Our target is aminoglycoside N(6')-acetyltransferase type 1, a bacterial enzyme that confers resistance by acetylating aminoglycoside antibiotics.

Here is the target sequence: MSSSFLVRPAERRDLANWAQMRAELWPCSSRQEHLAELEEGSKSTSFRGWVALSDDRCIGFAEAYIRPFANGCDSRPVVFLEGIWVGPDFRRFGVGRALVESVAEWARAQGIYELGSDAELTNTLSQTCHLKWGFEETERVVYYRMKLR

And here is the starting design, a helical minibinder of 92 residues: MKLSEKELEKFLKKADRAQKIYEKLLENPDNEELANQVQRQLSYLKSLLRRKFSVEEIKKLAREYSKGHDSSFRGIFERFFREVIYSFRKHQ

In silico complex, binder last:
């Protein structure tokens, strides 16, 4: 399989494929619900998506929001990596890193020099991927509760 | 139904679908792929809350979700709503 791929900003023509990839990542929303969310989101200057393509086939995506704040970040506002997915057959070719770099480029263009993300304490695969993409861990949180009767 | 109430109802339906996937994980807790999927869906739903709803609307969602489920089904989302609400207070 060729390791050649292109990453570019998502365009209107990409919405159906982007919605399908989102449904792989987040199946609690249907493909139609994802498409509606993307159509609404594409009207905002605070939301941006990218697609990765191999031979004109969508093989991955990333999306980001400009958040007013985020845990683990100091910047206000801050760009936050909201979702990233790479097709199983295309992993280990640098697609995820290229997607993250495109998000970082967009953040810098906004005058924002911090990119936020998160992963659960038990999700070691995601934690490893984030380090490989250039993130550093900033904080961990454990919550305690005592229920009173 | 007002637009805000319609959006609240849409969110609750998404939360119910995510809860069903979590229930599958409880039946097979060693399934790492399913655990990762549950985690990703919670992150997505937190992002929706932050973008679409005020703090007061998020508190309303938390109350409505609690009314629709007994205590055995509320654990993951009870902490979920509190996490989002706390992030607003932390960054005042």
């Amino acid at each position: 399989m060729s390791s050649s791929f292109l990453v570019r900003p998502a365009e209107r023509r990409d919405l159906a494929n982007w919605a399908q990839m989102r449904a792989e990542l987040w199946p609690c929303s249907s493909r139609q619900e994802h498409l509606a969310e993307l159509e609404e989101g594409s009207k905002s200057t605070s939301f941006r998506g990218w697609v990765a393509l191999s031979d004109d086939r969508c093989i991955g995506f990333a999306e980001a929001y400009i958040r007013p704040f985020a845990n683990g970040c100091d910047s206000r506002p801050v760009v936050f990596l909201e979702g990233i997915w790479v097709g199983p057959d295309f992993r280990r070719f640098g697609v995820g890193r290229a997607l993250v770099e495109s998000v970082a480029e967009w953040a810098r263009a906004q005058g924002i020099y911090e990119l936020g993300s998160d992963a659960e304490l038990t999700n070691t695969l995601s934690q490893t991927c984030h380090l490989k993409w250039g993130f550093e861990e900033t904080e961990r949180v454990v919550y305690y509760r005592m229920k009173l009767r | 139904m007002k637009l805000s109430e319609k959006e609240l109802e849409k969110f609750l339906k998404k939360a119910d679908r995510a809860q069903k996937i979590y229930e599958k994980l409880l039946e097979n807790p060693d399934n790492e792929e399913l655990a990762n999927q549950v985690q990703r869906q919670l992150s997505y739903l937190k992002s929706l809350l932050r973008r679409k709803f005020s703090v007061e609307e998020i508190k309303k969602l938390a109350r409505e979700y609690s009314k629709g489920h007994d205590s055995s089904f509320r654990g993951i989302f009870e902490r979920f709503f509190r996490e989002v609400i706390y992030s607003f207070r932390k960054h005042q």

The site on the target includes a loop running through W26, P27, C28 and S29, followed by a helix bearing the acidic E33 and E37. It also takes in more acids at E82, D118 and E120, and aromatic rings at Y65, F69 and Y143. The binder meets this surface mainly with its second helix, helped by its first and fourth.

Every structure and outcome here is computed, and none is measured in an assay. Each variant is compared with the parent, meaning the best design so far, and mutations always refer to the binder.

We begin with Y86R, which gives a large predicted loss. No reliable pose emerges for the complex. Y86, on the fourth helix, has no stable contact with the target in the parent, so the contacts do not explain this result.

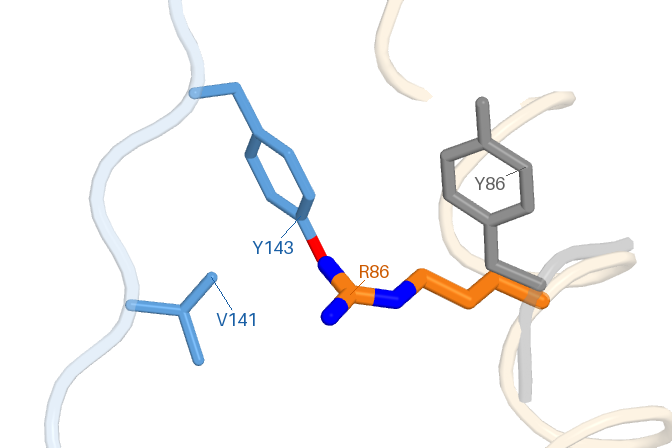
Y86R beside target V141 and Y143, with the old side chain in gray, the new one in orange and target residues in blue. Throughout, dashed lines are the polar contacts of just the one model drawn; the text follows the consensus of the predictions, so the two can differ.

R40N, on the second helix, is predicted to bind better. Like the arginine, the asparagine rests against target L25 and makes a hydrogen bond to W26 that involves the backbone. Elsewhere, binder Q39 now reaches target N123, while binder R82 comes near the like-charged target R145. A short, neutral side chain may let the helix settle more comfortably, though its own contacts are unchanged. This becomes the parent.

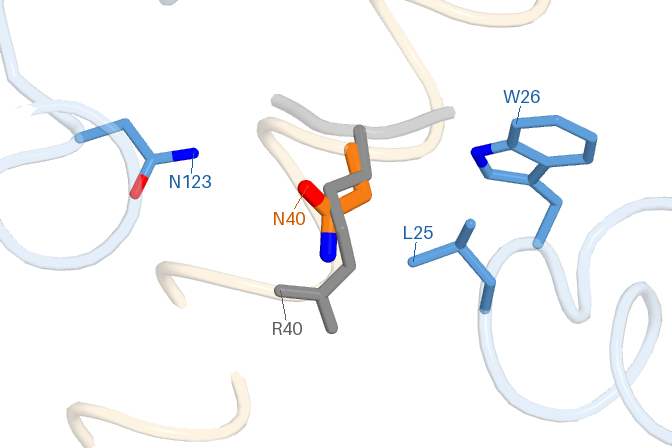
R40N with target L25, W26 and N123.

Y44E+R82W is predicted to bind much worse, and its placement becomes uncertain. In the parent, Y44 lies against target W26, C28, S29 and H34 and hydrogen bonds to S29 and E37. Glutamate would remove the ring and put a negative charge beside that acid. This could outweigh any relief from removing binder R82's charge near target R145, but the two effects are not separated.

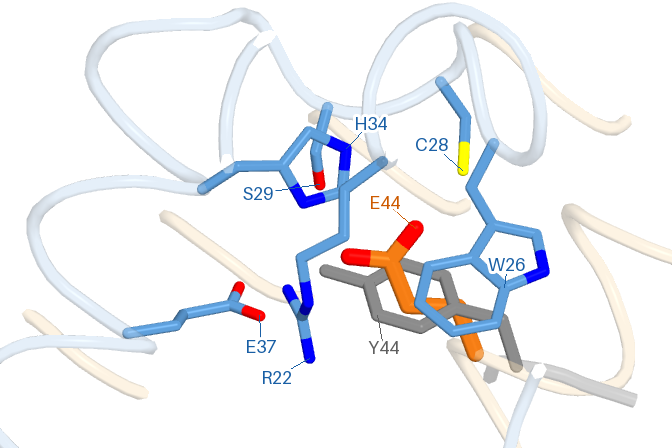
Y44E laid onto the parent's pose, among target R22, W26, C28, S29, H34 and E37.

With L42H+Y44W+L45M, the predicted loss is large. Tryptophan keeps the packing on target W26, C28 and H34, but loses both of the tyrosine's hydrogen bonds. Methionine gives up the leucine's contact with target C28, and position 42 still only grazes target E120. Binder K52 also loses its salt bridge to target E40. A bigger ring seems a poor substitute here, although any of the mutations could contribute.

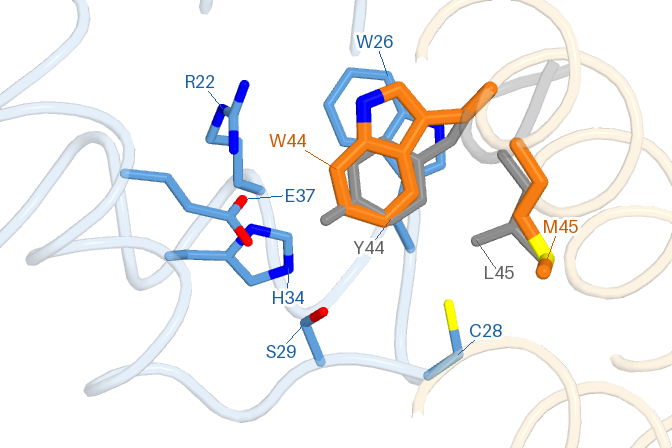
Y44W+L45M with target R22, W26, C28, S29, H34 and E37.

K14S+N36Q is predicted to bind far worse, with no dependable pose. Serine cannot make the salt bridge from the first helix's K14 to target E37. Glutamine lengthens N36, which hydrogen bonds to target N123 and touches L125. Either change might be responsible.

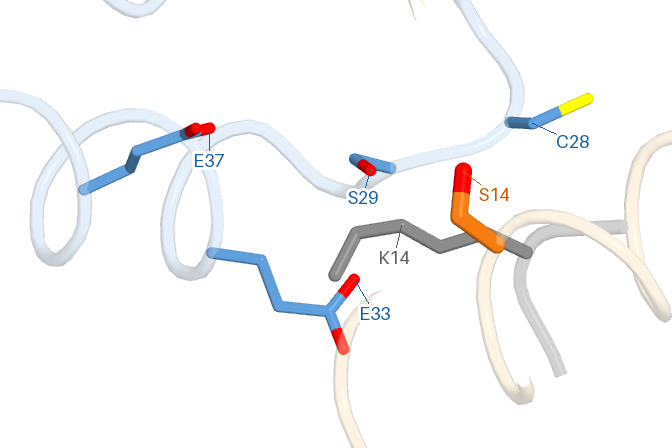
K14S near target C28, S29, E33 and E37.

For N36Q+Q39L, we get a large predicted loss and no settled complex. The parent's Q39 lies against target E120 and N123 and hydrogen bonds to T122, a bond leucine cannot make. This variant shares N36Q with the previous one, which casts suspicion on that mutation without isolating it.

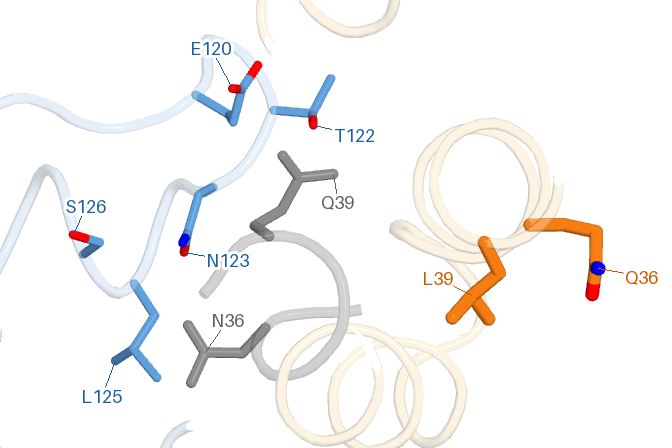
N36Q+Q39L laid onto the parent's pose, beside target E120, T122, N123, L125 and S126.

N40R+S87D is predicted to bind much worse, and the binder cannot be placed reliably. The first mutation restores the starting arginine beside target L25 and W26. The second puts an acid on the fourth helix, where serine only brushes target F69 and N71. The starting design docks with that arginine, so the aspartate is the likelier cause.

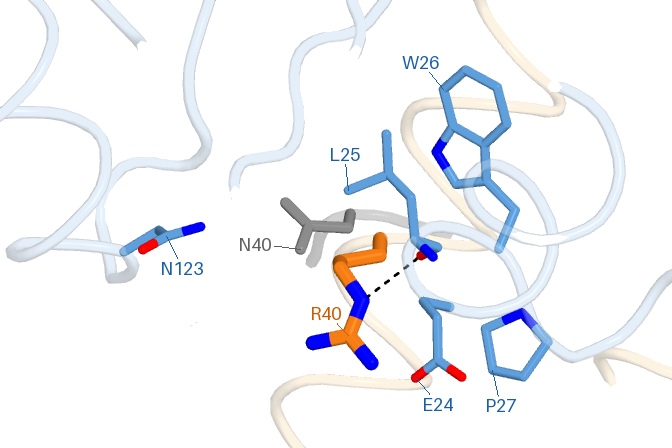
N40R with target E24, L25, W26, P27 and N123.

Y44F+K52R+H91F brings a large predicted loss, leaving the pose unresolved. Phenylalanine at 44 lacks the hydroxyl that bonds to target S29 and E37. At 91, it lacks the ring nitrogens of a histidine that hydrogen bonds to target N71 and R76. K52R keeps the charge facing target E40 but changes its shape. Lost polar contacts are a plausible explanation.

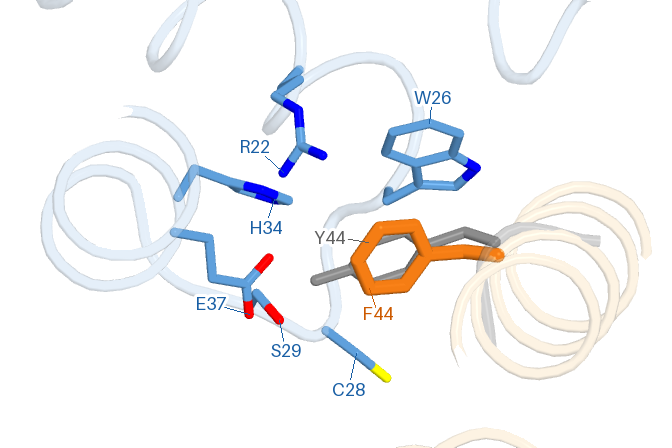
Y44F among target R22, W26, C28, S29, H34 and E37.

S87D on its own is predicted to bind far worse, without a credible pose. So this mutation is enough to account for the N40R+S87D result. Serine contributes little contact, which suggests the trouble lies in what aspartate adds: a charge, costly to strip of water, next to the ring of target F69.

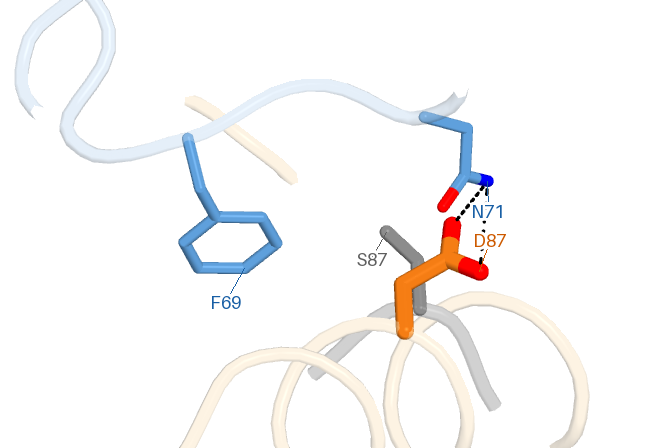
S87D beside target F69 and N71.

N36E+N40R+R82N gives a predicted loss. Glutamate still touches target L125 but loses the hydrogen bond to N123. Arginine at 40 makes the same contacts as asparagine, and position 82 no longer sets a positive charge near target R145. The result fits the earlier preference for N40, though it cannot be assigned to one mutation.

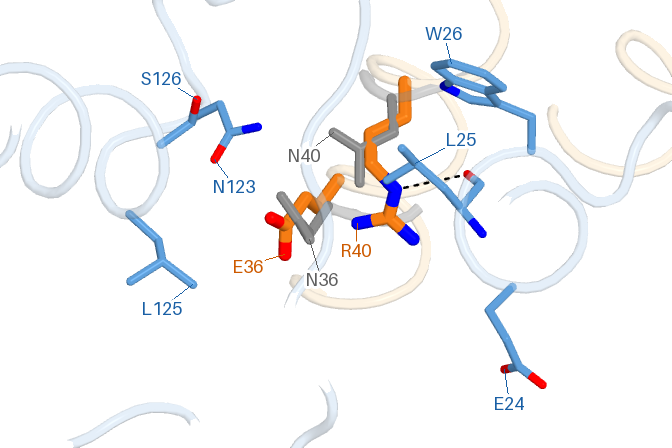
N36E+N40R with target E24, L25, W26, N123, L125 and S126.

Q41N+L42K yields a large predicted gain. The shorter amide at 41 keeps its packing on target P27 and C28 and its hydrogen bond to the C28 backbone. At 42, a leucine that hardly reaches target E120 becomes a lysine that forms a salt bridge with it. That charge pair is an appealing explanation, but Q41N may help too. The gain comes even though binder N36 loses its hydrogen bond to target N123. We carry both mutations forward in the new parent.

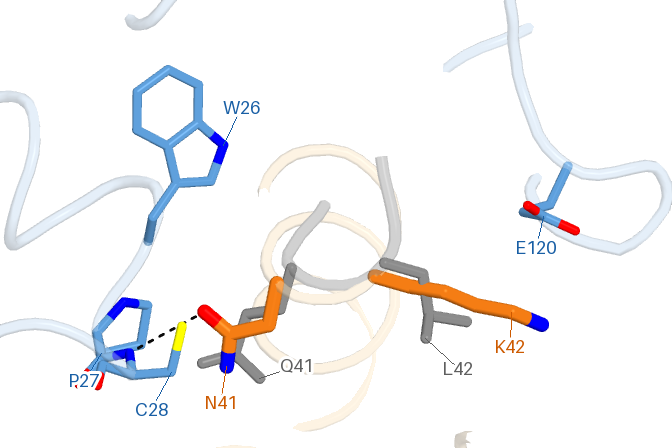
Q41N+L42K with target W26, P27, C28 and E120.

L48A+R51P is predicted to bind much worse, and no convincing complex forms. L48 is only in glancing contact with target E37, whereas R51 packs against target Y65 and hydrogen bonds to it. Proline would remove that bond and, lacking a backbone NH, could also distort the main binding helix.

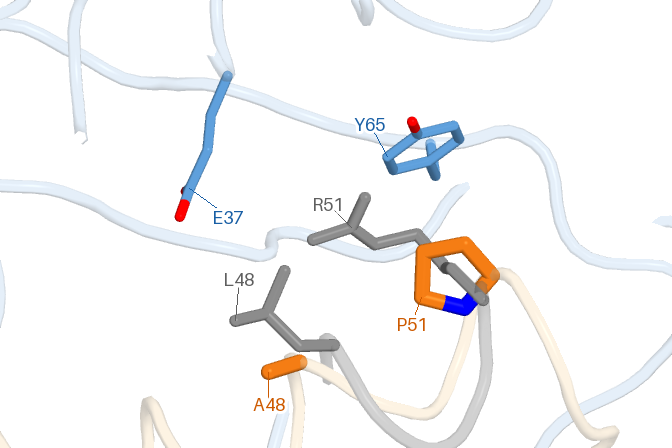
L48A+R51P near target E37 and Y65.

The predicted loss for R17Q+R51V is large. Glutamine still touches target C28 but loses the arginine's hydrogen bond to that backbone and its salt bridge to E33. Valine still touches target Y65, without a hydrogen bond. Binder Y44 also loses contact with target S29. New salt bridges, from binder K13 and R50 to target E33 and D118 respectively, apparently do not compensate.

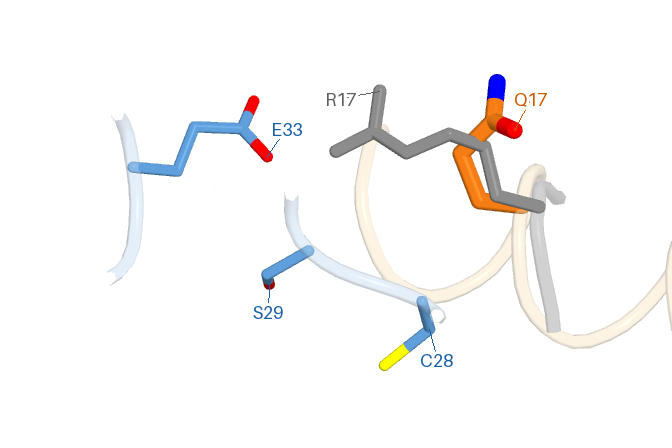
R17Q beside target C28, S29 and E33.

Y44F alone gives a large predicted loss, with no trustworthy pose. This is a clean comparison, because only the hydroxyl is removed. The ring could in principle still pack on target W26, C28 and H34, so we infer that the hydrogen bonds to S29 and E37 matter. That also fits the tryptophan and glutamate variants, neither of which offers this hydroxyl.

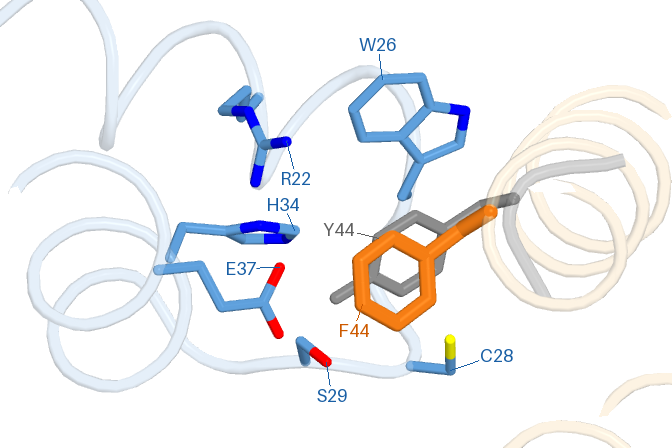
Y44F laid onto the parent's pose, among target R22, W26, C28, S29, H34 and E37.

N41D+S47W is predicted to bind far worse, and its docking is uncertain. Aspartate lacks the amide NH2 with which N41 probably bonds to the target's C28 backbone. Tryptophan replaces a small serine that hydrogen bonds to target E82, and may not fit. Either could unseat the second helix.

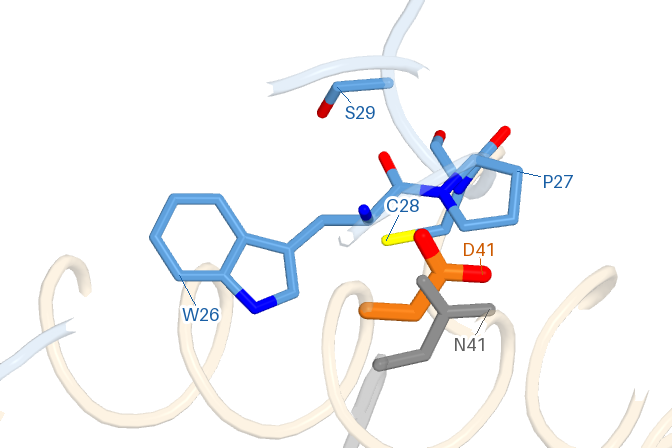
N41D laid onto the parent's pose, beside target W26, P27, C28 and S29.

From L45F+Y86H comes a large predicted loss. Locally little changes: position 45 still packs on target C28, and position 86 still skims target Y143. But binder Y44 loses its contacts with target S29 and H34, including the hydrogen bond to S29. Perhaps the bulkier neighbor displaces the tyrosine, although Y86H cannot be excluded.

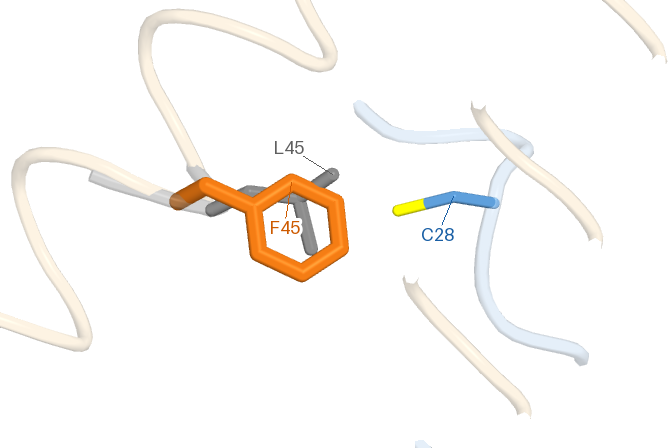
L45F against target C28.

Q39F+R50I+S87T is predicted to bind better. Phenylalanine spreads across target E120, T122 and N123. Isoleucine replaces a likely repulsion from target R67 with packing against it. Threonine packs on target F69 and hydrogen bonds to N71, where serine hardly engages, and unlike aspartate it adds no charge. Each could contribute, and all three pass into the new parent.

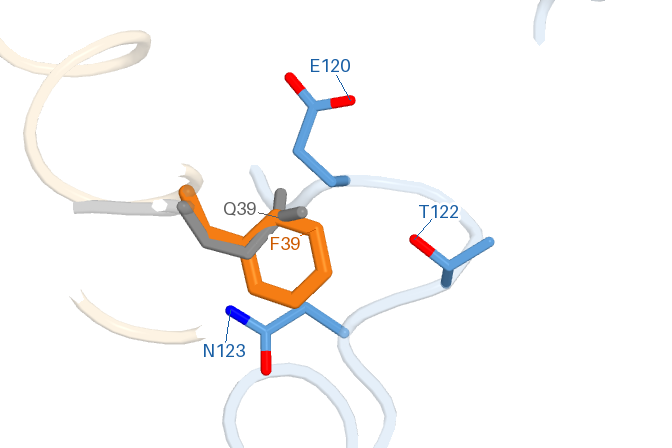
Q39F against target E120, T122 and N123.

S43R+L48K produces a predicted gain. Where serine scarcely reaches target D118, arginine forms a salt bridge with it and hydrogen bonds to S117 and the backbones of L81, E82 and D118. Lysine at 48 turns a marginal contact with target E37 into a salt bridge. Both bring positive charge to acidic patches, so we cannot divide the credit. Both are kept.

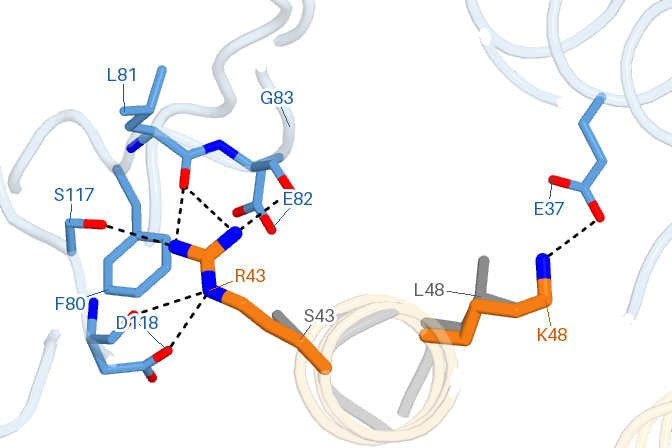
S43R+L48K with target E37, F80, L81, E82, G83, S117 and D118.

That makes the best design overall Q39F+R40N+Q41N+L42K+S43R+L48K+R50I+S87T. It is predicted to bind far better than the starting design, and its interface is modelled with confidence.

Its sequence is: MKLSEKELEKFLKKADRAQKIYEKLLENPDNEELANQVFNNKRYLKSKLIRKFSVEEIKKLAREYSKGHDSSFRGIFERFFREVIYTFRKHQ

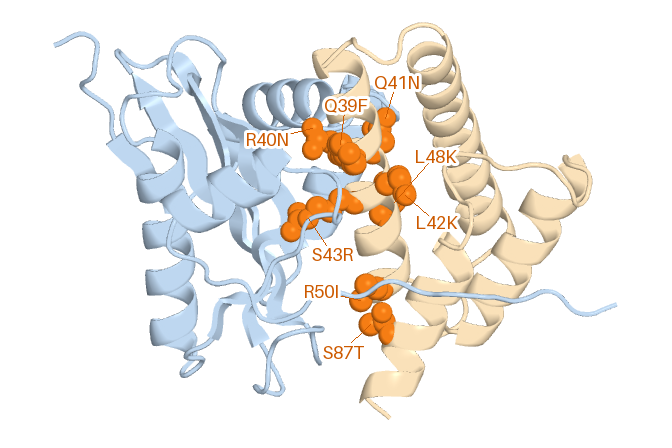
The whole final complex, with the target in pale blue, the binder in pale orange and side chains that differ from the start as orange spheres.

So what does this target want? The predictions favor a second helix anchored on the target's W26 to S29 loop, with tyrosine at binder position 44 supplying both a ring and a hydroxyl. Around it they favor short amides at 40 and 41, leucine at 45 and serine at 47. They favor long, positive side chains facing the target's acids: K42 to E120, R43 to D118, K14 and K48 to E37, and R17 to E33. Binder F39, I50 and R51 add packing, while on the fourth helix Y86 meets target Y143, and T87 and H91 meet target F69 and N71.

The predictions argue most directly against removing the hydroxyl at 44, or putting arginine at 86 or aspartate at 87. The remaining preferences, apart from N40, rest on combined mutations or modelled contacts and are less certain. With that caution, they favor avoiding extra bulk at 45 and 47, proline in the binding helix, and positive charge opposite target R67.